# Tuning a nanobody against glucose-6-phosphate isomerase

The surface this nanobody covers on an Actinomycetes glucose-6-phosphate isomerase is a patch of strands, loops and a short helix, mixing aromatic and charged side chains. All structures and binding effects here are computational estimates, which experiments would have to confirm.

Target: MQPVPVVRHLDEVAEITWSDHRGRISFRTGIGDGTVPSADLCSGVARLEPGGWLALHRHAAPEVYQVLSGTGVVTLDGQQHEVGAGSAVYIPGNREHGIRNSGDGPLEFVYVYQTDSITDVDYVWSPAG

Starting nanobody: QVQLQESGGGLVQAGGSLRLSCAASGITISGRDVAWYRQTPGKQRERIAIILSDGDTDYVDSVKGRFTISRDDAKNTMYLQMNSLIPEDTAVYYCNLDKWSGRGPEDFWGRGTQVTVSS

Backbone model:
Amino acid sequence: MQPVPVVRHLDEVAEITWSDHRGRISFRTGIGDGTVPSADLCSGVARLEPGGWLALHRHAAPEVYQVLSGTGVVTLDGQQHEVGAGSAVYIPGNREHGIRNSGDGPLEFVYVYQTDSITDVDYVWSPAG
Amino acid sequence: QVQLQESGGGLVQAGGSLRLSCAASGITISGRDVAWYRQTPGKQRERIAIILSDGDTDYVDSVKGRFTISRDDAKNTMYLQMNSLIPEDTAVYYCNLDKWSGRGPEDFWGRGTQVTVSS
């Protein structure tokens, strides 16, 4: 199936909310969620409420976070980095990473994966530290 | 293609032991939640043991102290050691793997292996 240009608004995209030992997070994947043909890139917006996080993991697809608002801590290859609005985070393929909300308000960030569909991203979770 | 294959089931007398194995192909089990379920005819599949991606384990009360879930990531295989078996343990046993993608988790199942405990 050949991809076509598309515009989607995130309020038209189903929100996924997840809460267990792997994290407390919600997100909407506007591009690459499998409902409209696309290739090469997936993108969406994630939201961590205060106390929210995504546990340490890795996947083959490289990823970028672009923080829109809030404050957080990103762990990259075992090192912690503070992030806030305007921060950009580059995560090469198969590098261990995680993120937590360190502030009193929501932490929101764009994520972009280099892959055809978000369902192709295979998460491998790190053991508890 | 993800495939799970159980082995080690069979007929055993009450008080006996069995060790079930589940070999995975098309995916590595390291860093993932893996579990054992069982099902008797006419009932829903029941999760009886789980080992989480972080290494924590949990069991339903009816098997605590008698069953032990384990994994050997180098062999890409999970196990269920079943001791002190009772006739109520008679069921088809299924292994389960949780593959997390960008849309969240998806369950994968083995074909099942019959365990029959005779009195």

Numbering is sequential along each chain, without an antibody scheme. Substitutions are always in the binder, and CDR1 to CDR3 are its binding loops. Each trial is compared with the working design, the best so far.

## p.Ser30Ala + p.Ser53Asp + p.Pro105Gln

What does changing one residue in each loop do? Predicted affinity decreases sharply. Binder Ser30 grazed target Val124, Ser53 grazed target Trp125 and Ser126, and Pro105 had no stable partner. The variant has no reliable pose, which those slight contacts do not explain.

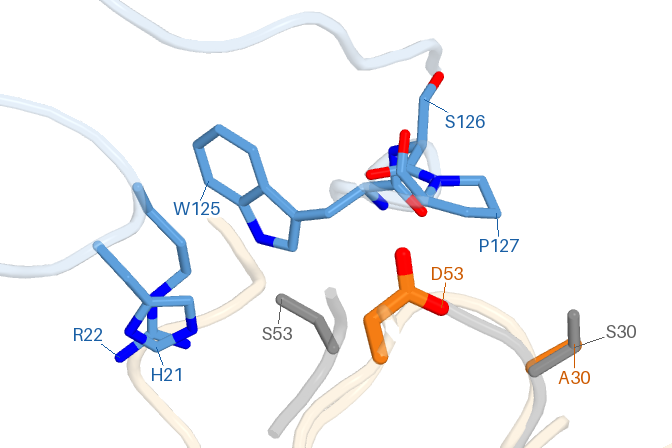
p.Ser53Asp and p.Ser30Ala with target His21, Arg22 and Trp125; old side chains are gray, new ones orange and target residues blue. In every panel, a dashed line is a polar contact in that particular model; the text follows the consensus of the predictions, so the two can differ.

## p.Gly102Pro + p.Pro105Thr

How does CDR3 respond to relocating its proline? The pair is predicted to be very harmful. Binder Gly102 made a backbone hydrogen bond with target Ile118. Proline cannot donate such a bond, but with no dependable pose the cause stays open.

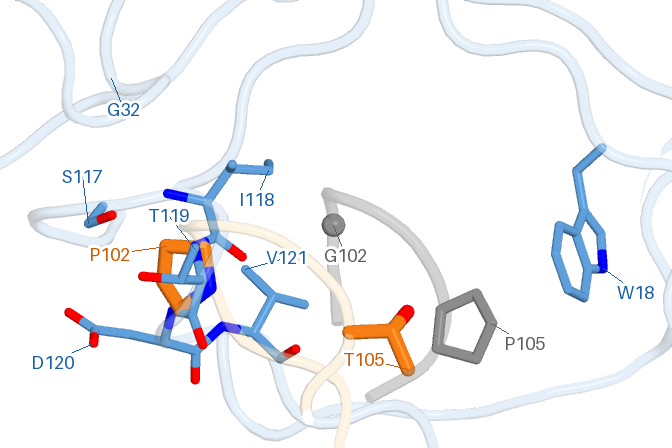
p.Gly102Pro and p.Pro105Thr with target Trp18, Ile118 and Thr119.

## p.Gly102Val + p.Arg103Ile

Do two branched hydrophobic residues suit CDR3? They come out far behind in the prediction, without a settled pose. Binder Arg103 lay against target Ile118 and Thr119; isoleucine gives up its reach and charge while valine restricts the neighbouring backbone.

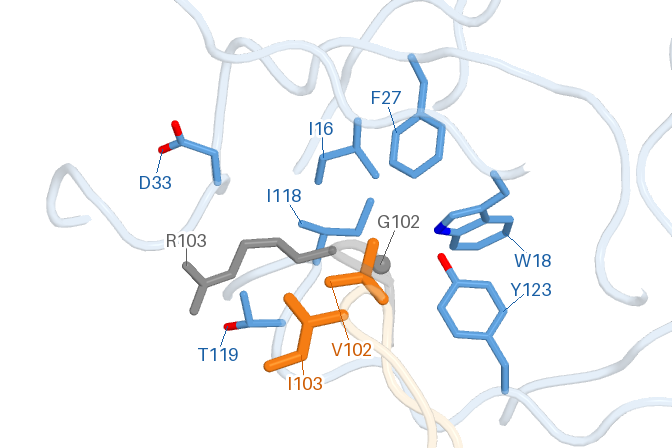
p.Gly102Val and p.Arg103Ile with target Phe27, Asp33, Ile118 and Thr119.

## p.Arg32Asn + p.Leu52Phe + p.Gly102Glu

What follows from rearranging charges and adding a ring? The variant is predicted to bind far more weakly and cannot be placed reliably. Binder Leu52 rested on target His21, and Arg32 formed a salt bridge with target Asp122. Neutral asparagine cannot keep that bridge, a plausible contributor.

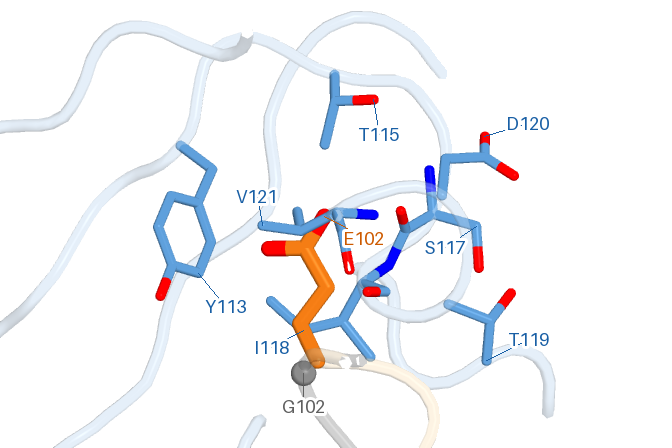
p.Gly102Glu with target Tyr113, Ile118 and Asp120.

## p.Ser101Met + p.Gly102Trp

How does CDR3 take extra bulk? Predicted affinity falls steeply. Small binder residues Ser101 and Gly102 sat against target Thr119 and Ile118. Crowding is possible, though no trustworthy pose shows it.

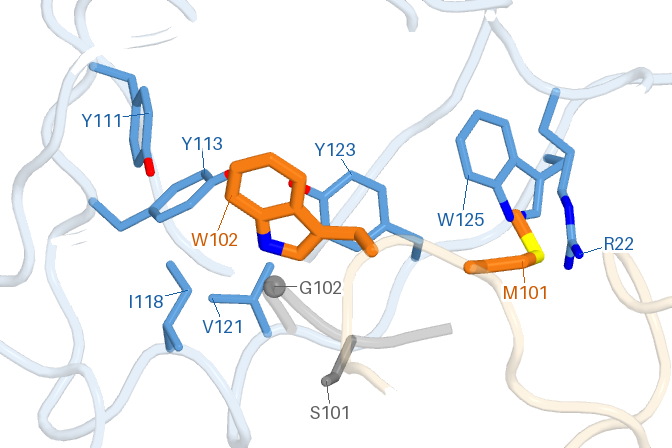
p.Ser101Met and p.Gly102Trp with target Ile118, Tyr123 and Trp125.

## p.Arg32Lys + p.Asp54Asn + p.Gly102Pro

What about two conservative swaps and a proline? This variant is predicted to bind much more tightly and becomes the working design. Binder Pro102 trades glycine's backbone bond for packing against target Phe27, Ile118 and Tyr123, a hydrophobic cluster suited to its ring. Lys32 keeps the bridge to target Asp122 and adds a hydrogen bond to target Tyr123's backbone, while Asn54 remains peripheral.

Nearby, binder Lys99 shifts from target Asp122 to the backbone of Thr119, and Arg103 reaches target Asp33. Binder Trp100 loses its backbone bond with target Tyr123, and Ser101 loosens from target Thr119. No substitution earns sole credit, and proline's earlier showing suggests that context matters.

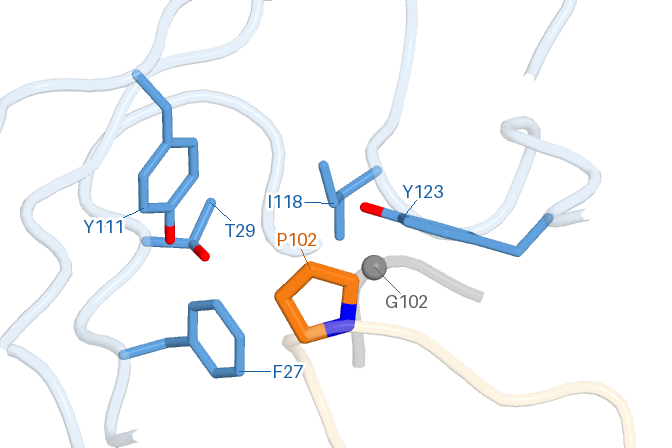
p.Gly102Pro with target Phe27, Ile118 and Tyr123.

## p.Ser101Asn + p.Gly104Arg

Is there room for larger polar residues in CDR3? The prediction puts them far behind, with no clear pose. Binder Ser101 only brushed target Ile118 and Thr119, and Gly104 target Ile16, so loop shape may matter more than those contacts.

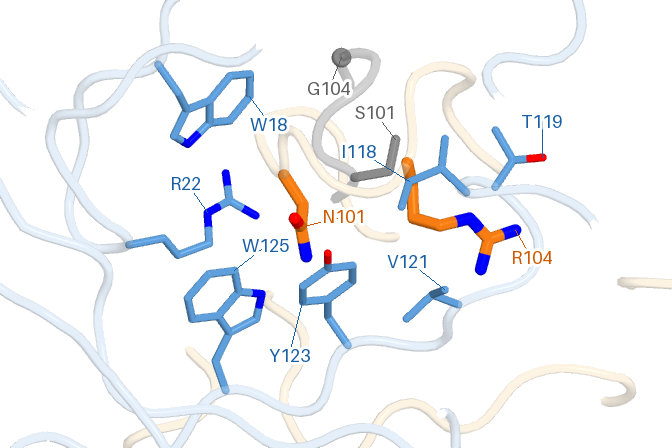
p.Ser101Asn and p.Gly104Arg with target Trp18, Ile118 and Thr119.

## p.Asp98Tyr + p.Lys99Val

What if CDR3 sheds two charges? The change is predicted to be very harmful and leaves the pose uncertain. Binder Asp98 paired with target Arg22, and Lys99 hydrogen-bonded to target Thr119's backbone. Tyrosine cannot form the salt bridge, and valine's side chain cannot hydrogen-bond.

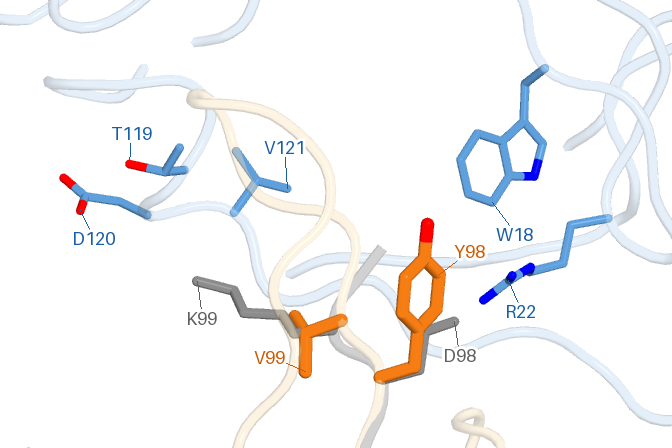
p.Asp98Tyr and p.Lys99Val with target Arg22 and Thr119.

## p.Asn54Ile + p.Lys99Leu + p.Glu106Gln

How do less polar CDR2 and CDR3 loops fare? Predicted affinity drops greatly, and no firm pose emerges. Binder Asn54 and Glu106 hardly met the target, so suspicion falls on losing Lys99's bond to target Thr119, though this is not isolated.

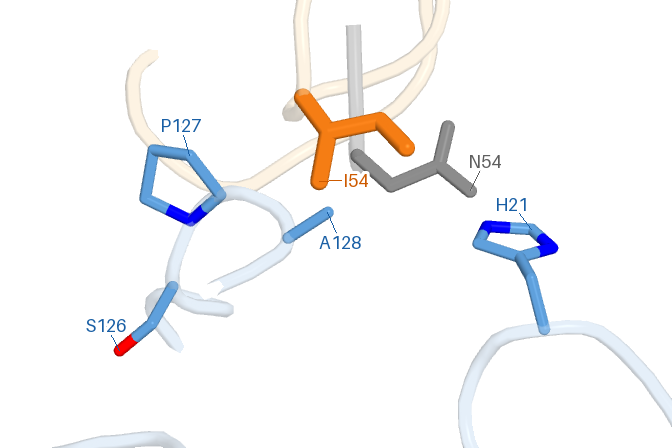
p.Asn54Ile with target His21, Pro127 and Ala128.

## p.Leu52Phe + p.Ser101Thr

What do modest enlargements in CDR2 and CDR3 bring? The variant is predicted to bind more weakly. Binder Phe52 lies on target His21 as leucine did, and Thr101 gains a backbone hydrogen bond to target Trp18. These contacts do not account for the decline.

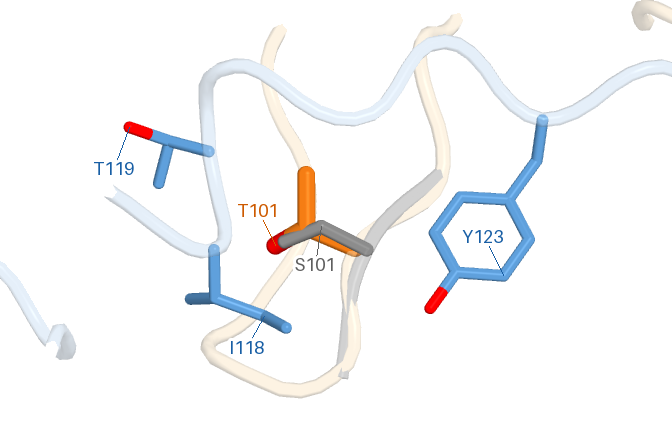
p.Ser101Thr with target Ile118, Thr119 and Tyr123.

## p.Asp98Glu + p.Pro105Thr

What of a longer acid and one less proline in CDR3? Predicted affinity increases, and both substitutions join the working design. Binder Glu98 keeps the bridge to target Arg22, and Thr105 rests on target Trp18, as Pro105 had come to do. Binder Ser101 regains target Thr119, and Pro102's backbone bonds to target Trp18, suggesting a better-seated loop. The proline and threonine that fared poorly in the starting background now coexist.

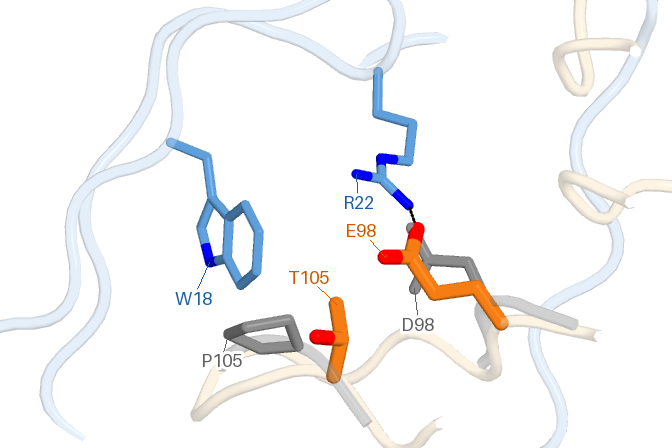
p.Asp98Glu and p.Pro105Thr with target Trp18 and Arg22.

## p.Thr28Lys + p.Leu52Glu + p.Ser53Asp

How are new charges in CDR1 and CDR2 received? They come out far behind in the prediction, with no convincing pose. Binder Thr28 was marginal, but Leu52 lay on target His21, and Ser53 by now hydrogen-bonded to that histidine and rested on target Trp125. Shielding two acids from water here may be costly.

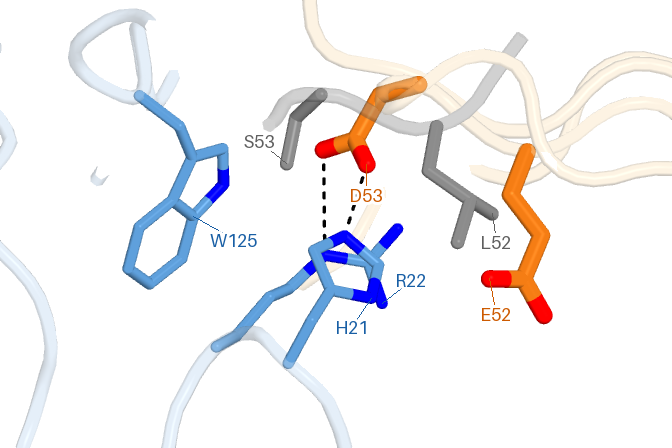
p.Leu52Glu and p.Ser53Asp with target His21, Arg22 and Trp125.

## p.Asp33Tyr + p.Leu52Met

What do a CDR1 tyrosine and a CDR2 methionine do? They are predicted to be very harmful, and the pose is unresolved. Both original residues contacted target His21, binder Asp33 through a hydrogen bond. Tyrosine may be too bulky there, and it removes an acid near target Arg22.

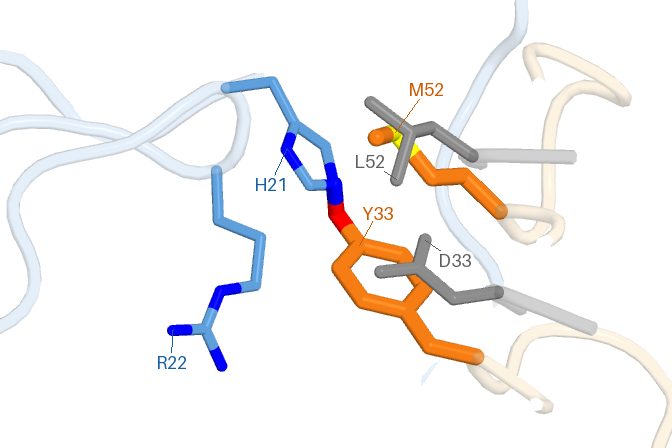
p.Asp33Tyr and p.Leu52Met with target His21 and Arg22.

## p.Lys32Asn + p.Arg103Asp

What happens when two basic residues go? Predicted binding is far weaker, with no reliable pose. Binder Lys32 bridged to target Asp122, and Arg103 bonded to the backbone of target Asp33. Asparagine forfeits the bridge, and the new acid may be repelled.

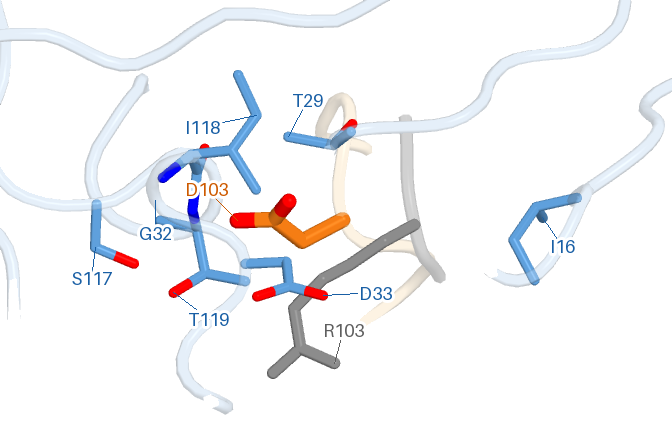
p.Arg103Asp with target Asp33, Ile118 and Thr119.

## p.Thr28Ser + p.Ser30Glu

How does trimming one CDR1 residue and charging another play out? The pair is predicted to be helpful and enters the working design. Binder Glu30 forms a salt bridge with target Arg58 and packs against target Val124, which serine only grazed. Ser28 gives up threonine's faint contacts, so the new charge pair is the likelier reason.

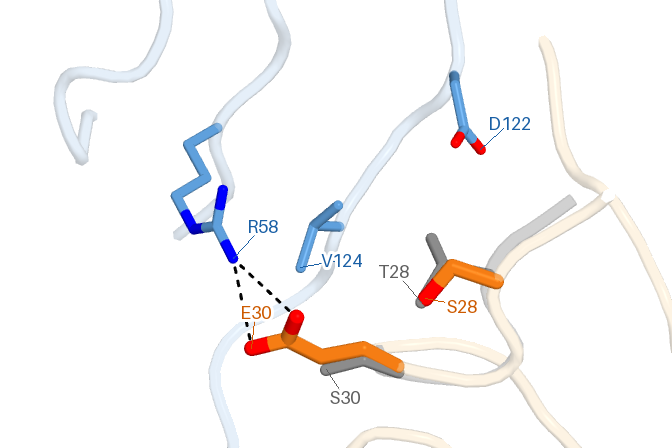
p.Thr28Ser and p.Ser30Glu with target Arg58, Asp122 and Val124.

## p.Pro102Val + p.Arg103Phe

Does a more hydrophobic CDR3 fit this surface? Predicted affinity decreases greatly. Binder Val102 keeps target Phe27 and Ile118 but loses Tyr123 and the bond to Trp18. Phe103 lies against target Ile16, Asp33 and Thr119 without arginine's hydrogen bond. Binder Ser53 and Ser101 also lose packing, suggesting a wider loosening.

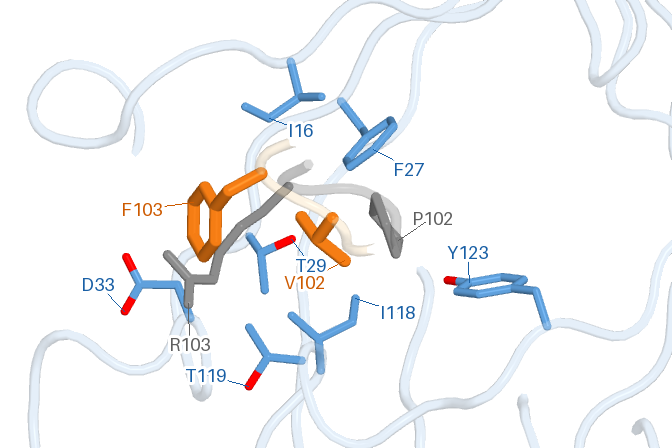
p.Pro102Val and p.Arg103Phe with target Ile16, Phe27, Asp33 and Ile118.

## p.Ser53Asp + p.Gly104Ile

How do a CDR2 acid and a CDR3 isoleucine combine? The prediction places them far behind, without a dependable pose. Binder Gly104 only skimmed target Trp18, while Ser53 engaged target His21 and Trp125. Aspartate may suit that aromatic setting poorly, though it has never been tried alone.

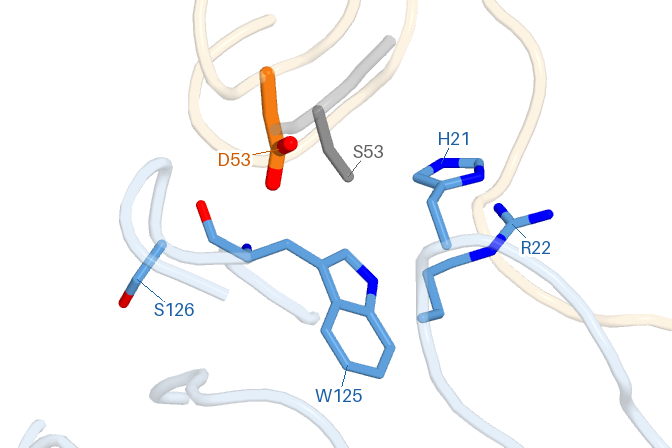
p.Ser53Asp with target His21, Arg22 and Trp125.

## p.Glu30Ser + p.Arg103Asp

What if an acid leaves CDR1 and another enters CDR3? The variant is predicted to bind much more weakly. Binder Ser30 loses the bridge to target Arg58, and Asp103 keeps target Ile118 but loses target Asp33, perhaps through repulsion. Binder Asp33's bridge to target Arg22, Ser101's packing and Pro102's backbone bond also go. New contacts from binder Lys99 to target Asp122 and Pro102 to target Tyr113 apparently do not compensate.

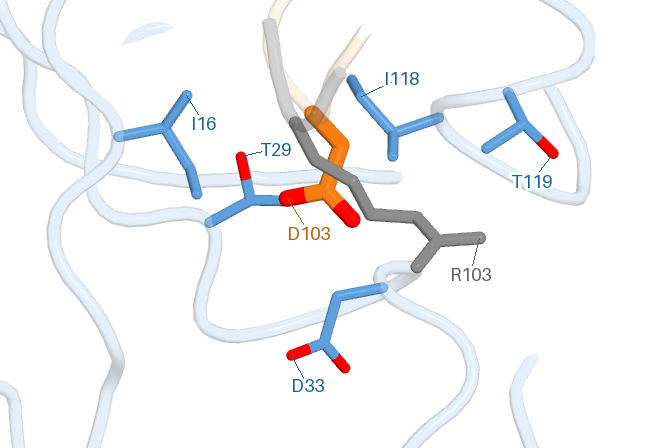
p.Arg103Asp with target Ile16, Asp33 and Ile118.

## What this target wants

The best design carries p.Thr28Ser + p.Ser30Glu + p.Arg32Lys + p.Asp54Asn + p.Asp98Glu + p.Gly102Pro + p.Pro105Thr. It is predicted to bind much more tightly than the start, with a confidently modelled interface.

Final nanobody: QVQLQESGGGLVQAGGSLRLSCAASGISIEGKDVAWYRQTPGKQRERIAIILSNGDTDYVDSVKGRFTISRDDAKNTMYLQMNSLIPEDTAVYYCNLEKWSPRGTEDFWGRGTQVTVSS

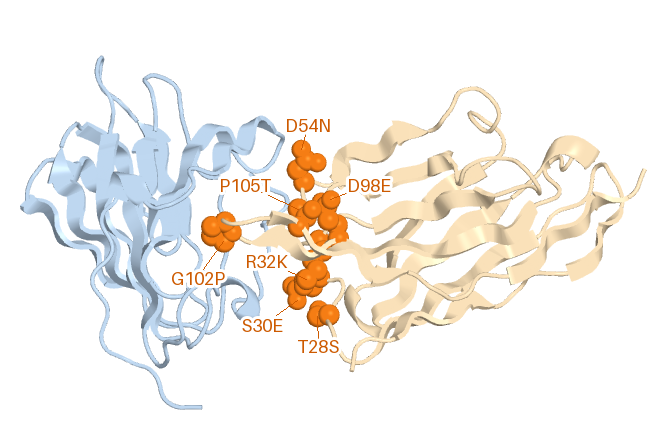
The final complex, with the target pale blue, the binder pale orange and side chains that differ from the start as orange spheres.

The predictions favor matched charges: acids at binder 33 and 98 for target Arg22, glutamate at 30 for target Arg58, and a basic residue at 32 for target Asp122. Binder Lys99 and Arg103 supply long hydrogen-bond donors for the backbone of target Thr119 and Asp33.

They also favor close aromatic packing. Binder Trp100, never varied, spans target Trp18, Arg22, Phe27, Tyr123 and Trp125, while Pro102 meets target Phe27, Ile118 and Tyr123 and Thr105 rests on target Trp18. Binder Leu52 and Ser53 cover target His21, and Gly31 bonds backbone to backbone with target Trp125.

The predictions argue against removing these charges, adding acids at binder 52, 53 or 103, and enlarging Ser101 or Gly104. Because every trial combines substitutions, these preferences remain inferences.